# Tuning a nanobody against MoaC, swap by swap

The target was the probable cyclic pyranopterin monophosphate synthase (MoaC) of Pyrobaculum aerophilum.

Target sequence: MIVDISKKPDVFRYARASANADVKKCNTAVAAKAATVASRYLPFLHPLPLSATAWCKDGKFYVEGIAHWQTGVEMDVLFGVLVGLLGSGAVKIENLRVEIKQKQTTPPIIENVNTSEAPITREGDLVASAYGRMKVVNLDIVKNPVEKGHPIYAAQTAAALNAKRLCELLGGPCPSVQHFKIEIITSDSVEVRTFIKARDITPAPEALFSAGVALLTIWDMIKKYEKDENGQYPYTYISELHLD

Starting nanobody (VHH): EVQLVESGGGLVQPGGSLTLSCAASGFTFSSYWLAWYRQAPGKKRELVAGISSGGSTLYMKSVKGRFTISRDNAKNSVYLQMNSLRAEDTAVYYCAAEYGDSYIDYWGQGTLVTVSS

A model of the two together, with the target as the first chain:
């Protein structure tokens, strides 16, 4: 279910997300663009008119966003970081998190930064596997239906669909998916493993993307239960996301 | 001005029962998601139970089958019936209200529940 927001007022919504990754050149243009279309990929996310900016500093990748709208922008900027890092050639991503989210009656200030693009190379095996782990406060909620649906089943479906859609965001040659598998388990955290076979071109970025989308779909479905009293996510984040 | 006012807390013996009430004013109560949270000393605040505007309920595993959340939109009130109380249920209980899928819009001040012999 996409939650009813019809009675919410428009206010300025701001969020900044970040992750650690070791990349040679940052694709901030792809990250900013991906954030603006995140609701097309995360199935329960409300569409909104997002302005987004991305940058890299000291081994961290950042996306921030603003909208004058009915819903927050934290899931959109998280998605922007994920896609931006994949567009930058990342094979290991750590600590994908919301640094801050705010709502306010006056426009927040966001910096103009230069955008950059990096070509995506598709060298590697035609079989790829990825692993991801997300820390959550309310693990029991992940295991049960919520008002949006069942978090795990929704994540499996969203991941399978998105395994074929990363090229829409990155461009370039696209793998033809011949097989996709996903396993989601709940231990002391939410863990995901994806497996992809593809024709002609490595699906390694798609293995990471589908794992990240699975975790972000779960996060989006449970996010009201994960917030602290100040509306922040101090204990909810994707701690690791990497190729096997 | 928005208010959420909890009442009904107190001292109760293990195995006992208690009903918490939360009276709301200053917003369109019937459209909001309502919940009870609790915070034990030295612990983070945790969800106990929630109820949607449509009446769908959610319970944490630790309270399911013992606690019942309900709402009365005519009285702008949300309730928590607590049965089979245990020492580990000792906490300050908070009423919470949220509209949409954002974050808690309003918190109550809390009411103390102590389960002790």
């Amino acid at each position: 279910m996409i939650v009813d927001i019809s009675k919410k007022p428009d206010v300025f919504r701001y969020a900044r997300a970040s992750a650690n990754a070791d990349v040679k050149k940052c694709n901030t243009a792809v990250a900013a663009k991906a954030a603006t279309v995140a609701s097309r990929y995360l199935p329960f996310l409300h569409p909104l008119p997002l302005s987004a900016t991305a940058w890299c500093k000291d081994g961290k990748f950042y996306v921030e966003g603003i909208a004058h709208w009915q819903t927050g922008v934290e899931m959109d900027v998280l998605f922007g970081v994920l896609v931006g890092l994949l567009g930058s050639g990342a094979v290991k991503i750590e600590n994908l998190r919301v640094e801050i989210k705010q709502k306010q009656t006056t426009p927040p200030i966001i910096e103009n930064v230069n955008t950059s693009e990096a070509p995506i190379t598709r060298e590697g095996d035609l079989v790829a596997s990825a692993y991801g782990r997300m820390k959550v406060v309310n693990l029991d909620i992940v295991k049960n239906p919520v008002e949006k649906g069942h978090p795990i089943y929704a994540a499996q479906t969203a991941a399978a669909l998105n395994a074929k859609r990363l090229c829409e965001l990155l461009g370039g040659p696209c793998p033809s998916v011949q097989h996709f598998k996903i396993e989601i388990i709940t231990s002391d955290s939410v863990e995901v493993r994806t497996f992809i076979k593809a024709r002609d071109i490595t699906p390694a970025p798609e293995a990471l993307f589908s794992a990240g989308v699975a975790l972000l779909t779960i996060w989006d479905m449970i996010k009201k239960y994960e917030k602290d009293e100040n509306g922040q996510y101090p204990y909810t984040y994707i701690s690791e996301l990497h190729l096997d | 001005e928005v208010q959420l006012v909890e009442s009904g807390g107190g001292l109760v013996q293990p195995g006992g029962s208690l009903t918490l009430s939360c009276a709301a004013s200053g917003f369109t109560f019937s459209s909001y998601w309502l919940a009870w949270y609790r915070q034990a000393p030295g612990k983070k605040r945790e969800l106990v139970a929630g109820i949607s505007s449509g009446g769908s309920t959610l319970y944490m595993k630790s309270v399911k089958g013992r606690f019942t959340i309900s709402r009365d939109n005519a009285k702008n009130s949300v309730y928590l019936q607590m049965n089979s109380l245990r020492a580990e249920d000792t906490a300050v209980y908070y009423c919470a209200a949220e509209y949409g899928d954002s974050y808690i819009d309003y918190w109550g001040q809390g009411t103390l529940v102590t389960v002790s012999s």

The site drew on several parts of the target: a loop from V3 to K8, strand residues R13 and K101 to K103, helical residues D140 and I141, the loop pair E147 and K148, and a helical stretch from K223 to Y225 followed by a loop carrying K227.

All structures and binding outcomes here were computed, with no affinity measurements behind them. Residues are numbered sequentially along each chain, without an antibody numbering scheme. Each mutant was made from the baseline, the best design up to that point, and compared with it.

## 1. D101->Q

The swap D101->Q, in the nanobody's CDR3, lowered predicted affinity. It removed a negative charge, but neither the mutant nor the starting design could be placed reliably on the target, so contacts could not explain the drop. The starting design remained the baseline.

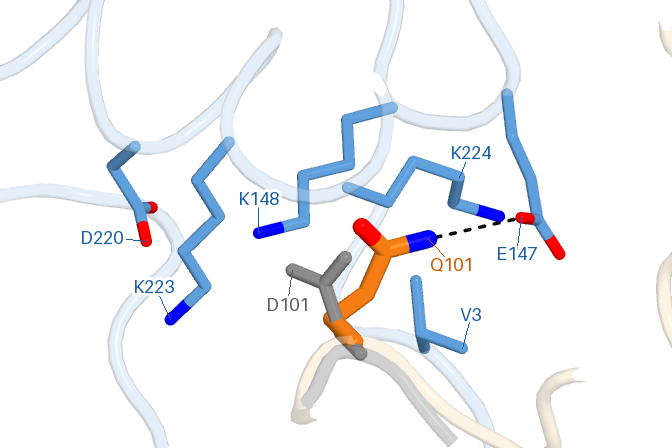
D101->Q near target K148, D220 and K223, with the old side chain in gray, the new one in orange and target residues in blue. Throughout, dashed lines are the polar contacts of just the one model drawn; the text goes by what most predictions agree on, which may be fewer bonds.

## 2. S56->D and K61->D

Pairing S56->D in CDR2 with K61->D in the framework raised predicted affinity. The nanobody now settled into a credible pose, in which its D61 formed a salt bridge with target K143 and a backbone hydrogen bond with target D140, despite the like charge of that neighbor. Binder D56 found no lasting partner. The swaps' contributions could not be separated, and both went into the new baseline.

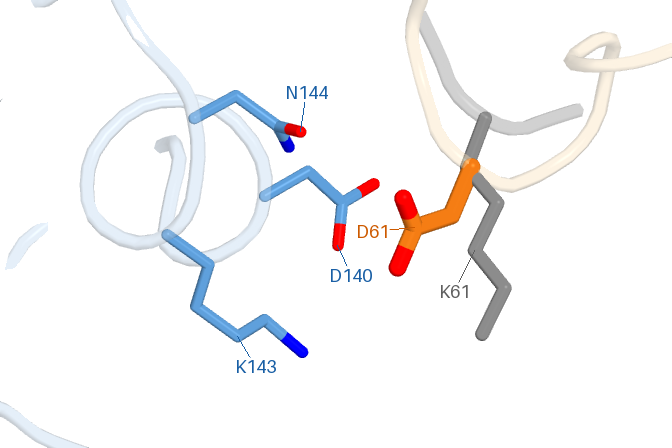
K61->D beside target D140, K143 and N144.

## 3. D101->E

With D101->E, the predicted effect was negative. In the baseline, this CDR3 aspartate lay against target V3 and formed salt bridges with target K148 and K223. The glutamate mutant had no dependable pose. Since the charge was unchanged, the extra methylene group may have carried the carboxylate out of position.

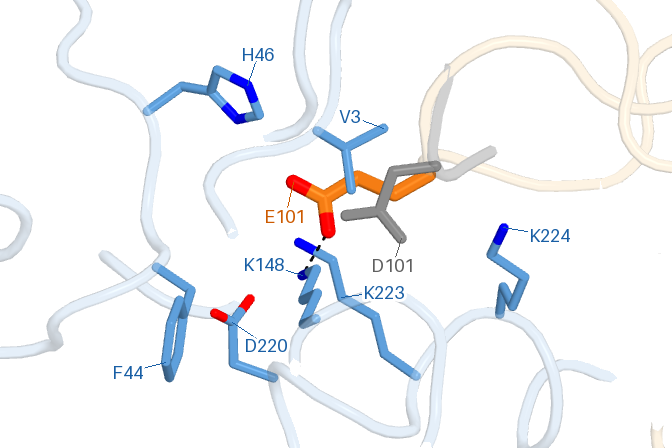
D101->E among target residues including V3, K148, D220 and K223.

## 4. L58->I and D61->K

Predicted affinity was lower after L58->I in CDR2 and the reversal D61->K. Binder L58 had rested on target I141 and Y225, while binder D61 had paired with target K143. The mutant's placement was uncertain, leaving it unclear whether the altered branching, the charge flip or their combination was responsible.

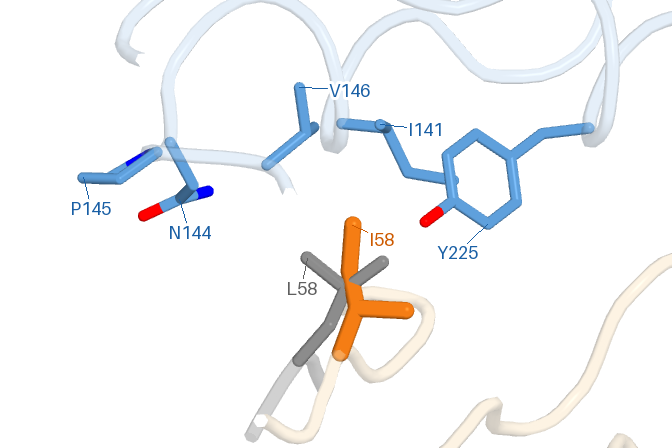
L58->I near target I141, P145 and Y225.

## 5. D56->Y and L58->V

The CDR2 swaps D56->Y and L58->V left predicted affinity about level. Where the aspartate had been idle, the tyrosine lay along target P145, V146 and E147 and hydrogen-bonded to the P145 backbone. Valine kept leucine's contacts with target I141 and Y225.

Elsewhere, binder M60 left target I141, and binder D101 lost its salt bridge to target K223. Gains and losses may have cancelled out, and neither swap was kept.

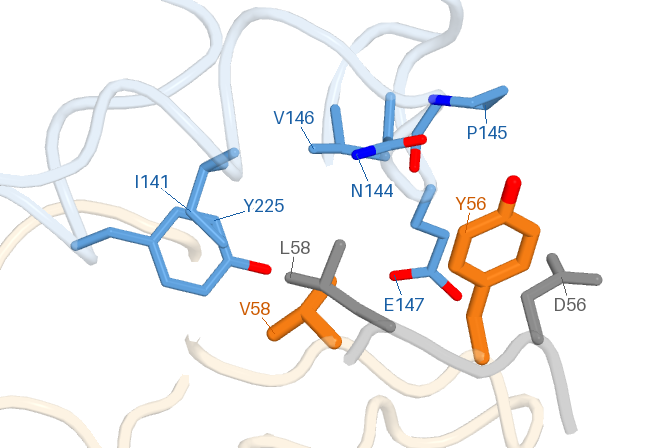
L58->V and D56->Y with target I141, P145, V146, E147 and Y225.

## 6. A97->K and I104->L

Together, A97->K and I104->L in CDR3 had a strongly negative predicted effect. Neither original residue had consistently touched the target, yet the mutant lacked a convincing pose. Direct contacts did not explain this, although these positions may help set the shape of the loop.

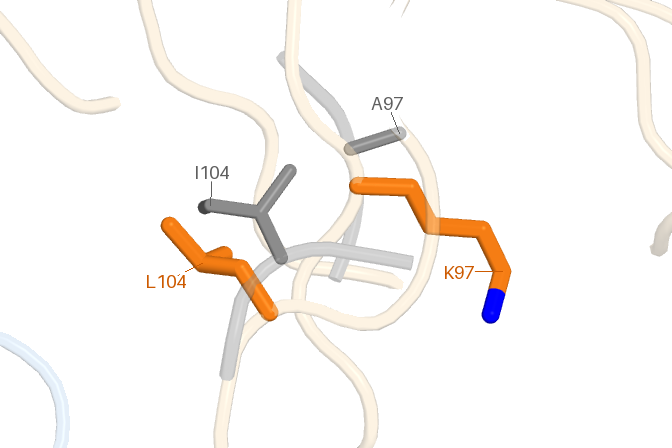
I104->L and A97->K, with no target residue close enough to draw.

## 7. G50->Y and D56->N

The mutant carrying G50->Y and D56->N had much lower predicted affinity. Neither CDR2 position had held a stable contact with the target, and no trustworthy pose emerged after the swaps. An aromatic ring may have been too bulky for a place occupied by glycine, but that swap was not tested alone.

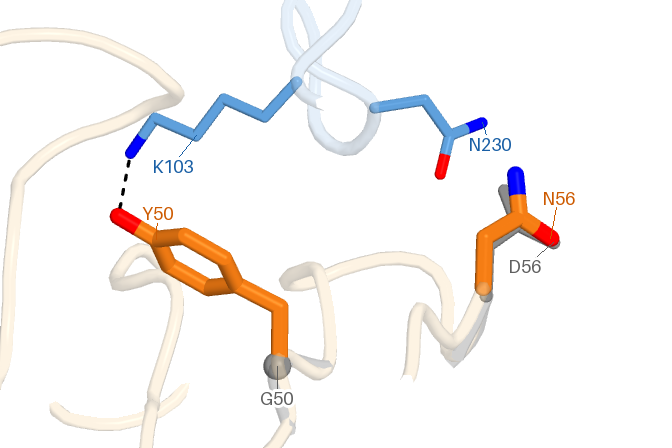
G50->Y and D56->N near target K103 and N230, with the old binder laid onto the new pose.

## 8. S52->H and L58->V

Predicted affinity was higher with S52->H and L58->V in CDR2. The serine had only grazed target E147. Histidine, longer and able to donate or accept hydrogen bonds, bonded to target E147 and Y225 and leaned on target K224. Valine again preserved the contacts with target I141 and Y225.

CDR3 responded too: binder G100, D101 and S102 gained backbone hydrogen bonds to target K224, K227 and K101, respectively, while binder Y103 lost contact with target K227. The histidine's bonds offered a plausible explanation, though it was not isolated. Both swaps joined the baseline.

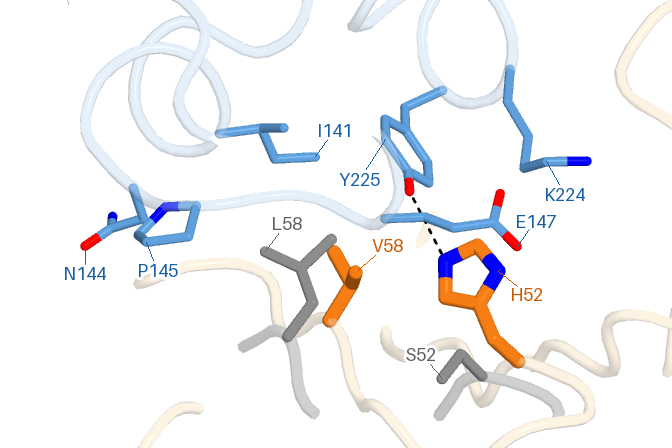
L58->V and S52->H facing target I141, E147, K224 and Y225.

## 9. S31->D, H52->S and D56->S

Combining S31->D in CDR1 with the reversals H52->S and D56->S probably lowered predicted affinity. Binder position 31 traded a hydrogen bond to target K7 for a salt bridge, and position 56 stayed out of steady contact. Binder S52 touched target E147 but lacked histidine's hydrogen bonds.

CDR3 also lost backbone hydrogen bonds to target K8, K224 and K227. These losses may have outweighed the new salt bridge, and the baseline stood.

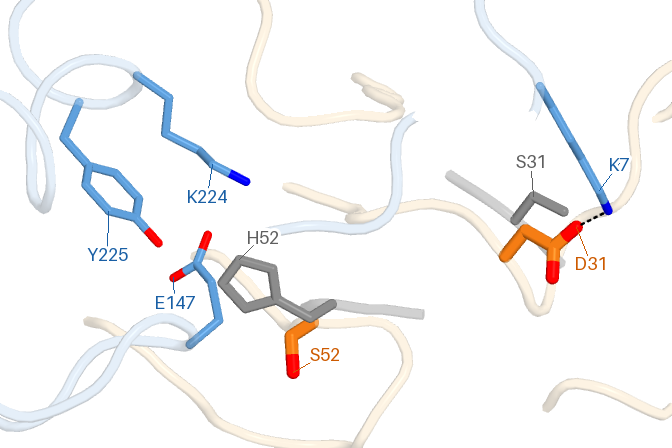
H52->S and S31->D with target K7, E147, K224 and Y225.

## 10. D61->K and S102->D

For D61->K in the framework with S102->D in CDR3, the predicted effect was large and positive. Binder D102 retained serine's backbone hydrogen bonds to target K101 and K227 and added salt bridges with target K8 and R13. Binder K61 only brushed target D140, where the aspartate had pressed one negative charge against another.

Added attraction and relieved repulsion could both have helped. The pair was carried forward into the baseline.

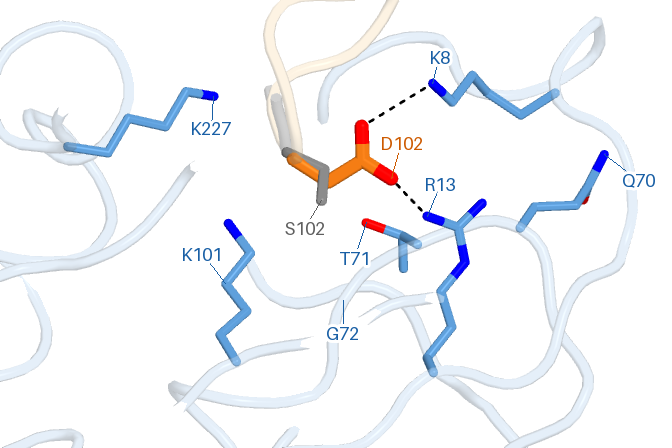
S102->D among target residues including K8, R13, K101 and K227.

## 11. W33->D and D56->N

Predicted affinity fell sharply with W33->D in CDR1 and D56->N in CDR2. The tryptophan had covered target K224 and Y225. Aspartate formed a salt bridge with K224, but gave up Y225 and sat near the like charge of target E147. Binder position 56 remained marginal.

Binder H52 lost its hydrogen bond to target E147 and its contact with K224, and binder K44 left target Y235. New CDR3 contacts, including a salt bridge from binder D105 to target K103, apparently could not compensate.

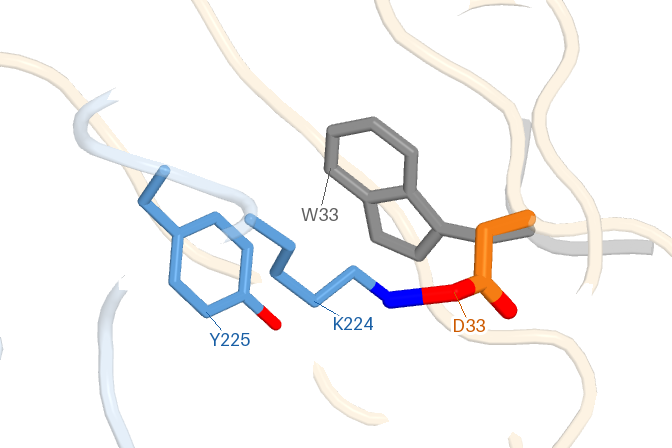
W33->D beside target K224 and Y225.

## 12. H52->S, D56->K and D102->S

The trio H52->S, D56->K and D102->S gave far lower predicted affinity. It removed the histidine that bonded to target E147 and Y225 and the carboxylate that paired with target K8 and R13, while flipping a charge at the edge of the interface. The mutant had no well-defined pose, and the damage could not be assigned to any one swap.

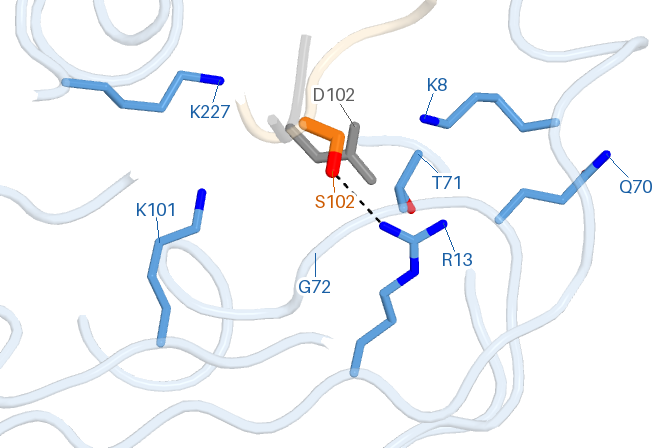
D102->S with target K8, R13, K101 and K227.

## 13. G100->E and D101->I

The predicted effect of G100->E with D101->I in CDR3 was strongly negative. Binder G100 had made a backbone hydrogen bond to target K224. Binder D101 had touched target V3 and K223, with a salt bridge to K148 and a backbone bond to K227.

The mutant could not be positioned with confidence. Its net charge was unchanged, so the loop may need glycine's flexibility, an aspartate at exactly position 101, or both.

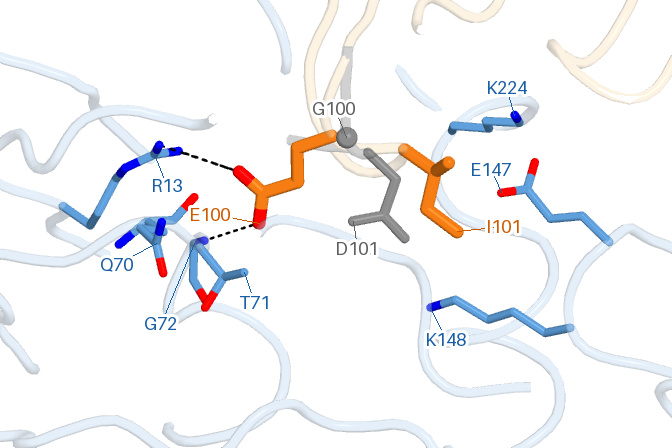
D101->I and G100->E near target R13, E147, K148 and K224.

## 14. W33->D

On its own, W33->D made predicted affinity much lower. As in mutant 11, the aspartate paired with target K224, lost target Y225 and came close to target E147. Binder H52 lost its hydrogen bonds to E147 and Y225 along with its K224 contact, although binder M60 and E98 gained some packing.

This swap was therefore enough to cause a large drop. A salt bridge seemed a poor substitute for the broad ring, which may also have supported the histidine.

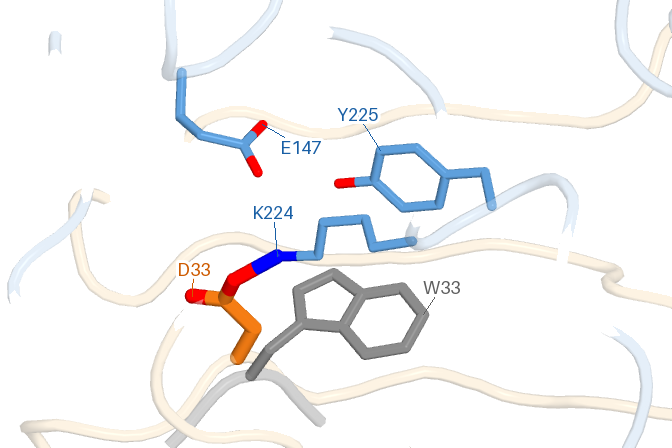
W33->D with target E147, K224 and Y225.

## 15. H52->S, V58->L and K61->D

With H52->S, V58->L and K61->D, predicted affinity was far lower. Binder S52 scarcely reached target E147, and binder D61 again sat against the like charge of target D140. Binder L58 and M60 gained contact with target I141, but binder G100 lost its backbone bond to target K224, and binder Y103 left target N230.

Binder D102 was still present, which suggested that it could not sustain the baseline's predicted affinity by itself.

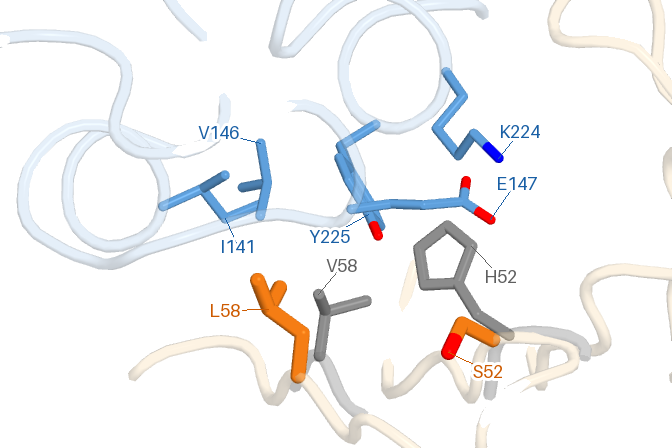
H52->S and V58->L near target I141, E147, K224 and Y225.

## The resulting design

Mutant 10 was the best overall, with far higher predicted affinity than the start and a confidently modelled interface. It carried S52->H, S56->D, L58->V and S102->D, with position 61 back at its original lysine.

Final nanobody: EVQLVESGGGLVQPGGSLTLSCAASGFTFSSYWLAWYRQAPGKKRELVAGIHSGGDTVYMKSVKGRFTISRDNAKNSVYLQMNSLRAEDTAVYYCAAEYGDDYIDYWGQGTLVTVSS

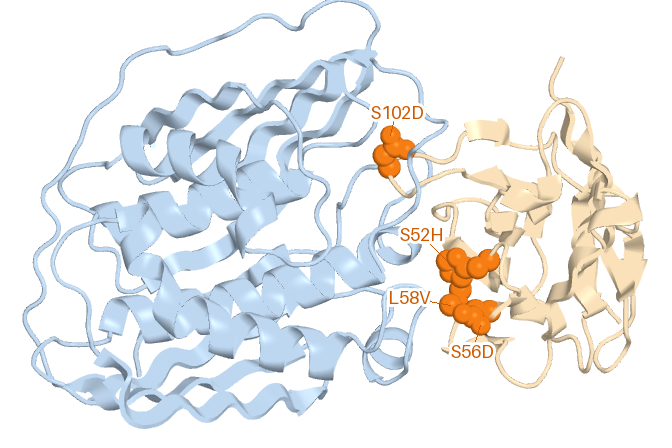
The whole final complex, with the target in pale blue, the binder in pale orange and side chains that differ from the start as orange spheres.

## What this target wants from a binder

The predictions favored an acidic CDR3 matched to the target's basic residues. Binder E98 paired with target K224 and K227, binder D101 with K148, binder D102 with K8 and R13, and binder D105 with K8. Tyrosines added packing and hydrogen bonds: binder Y99 along the target's D4 to K8 loop, and binder Y103 along its K101 to K103 strand. Among these binder positions, only 101 and 102 were tested by swaps.

Around target K224 and Y225, the favored binder offered a broad aromatic ring at 33 and a hydrogen-bonding histidine at 52, with hydrophobic L47 and V58 also against Y225. Framework residues K44, R45 and W107 extended the interface to target Y235 and E229. Binder positions 56 and 61 ended up peripheral.

The predictions argued against adding negative charge indiscriminately, above all in place of binder W33, near target E147. They also disfavored replacing binder D101, even with glutamate or glutamine. Larger side chains at binder G50, A97 and G100 deserve caution, though each was tried only alongside another swap. The best modelled design placed its acids within reach of lysine or arginine while keeping its aromatic packing intact.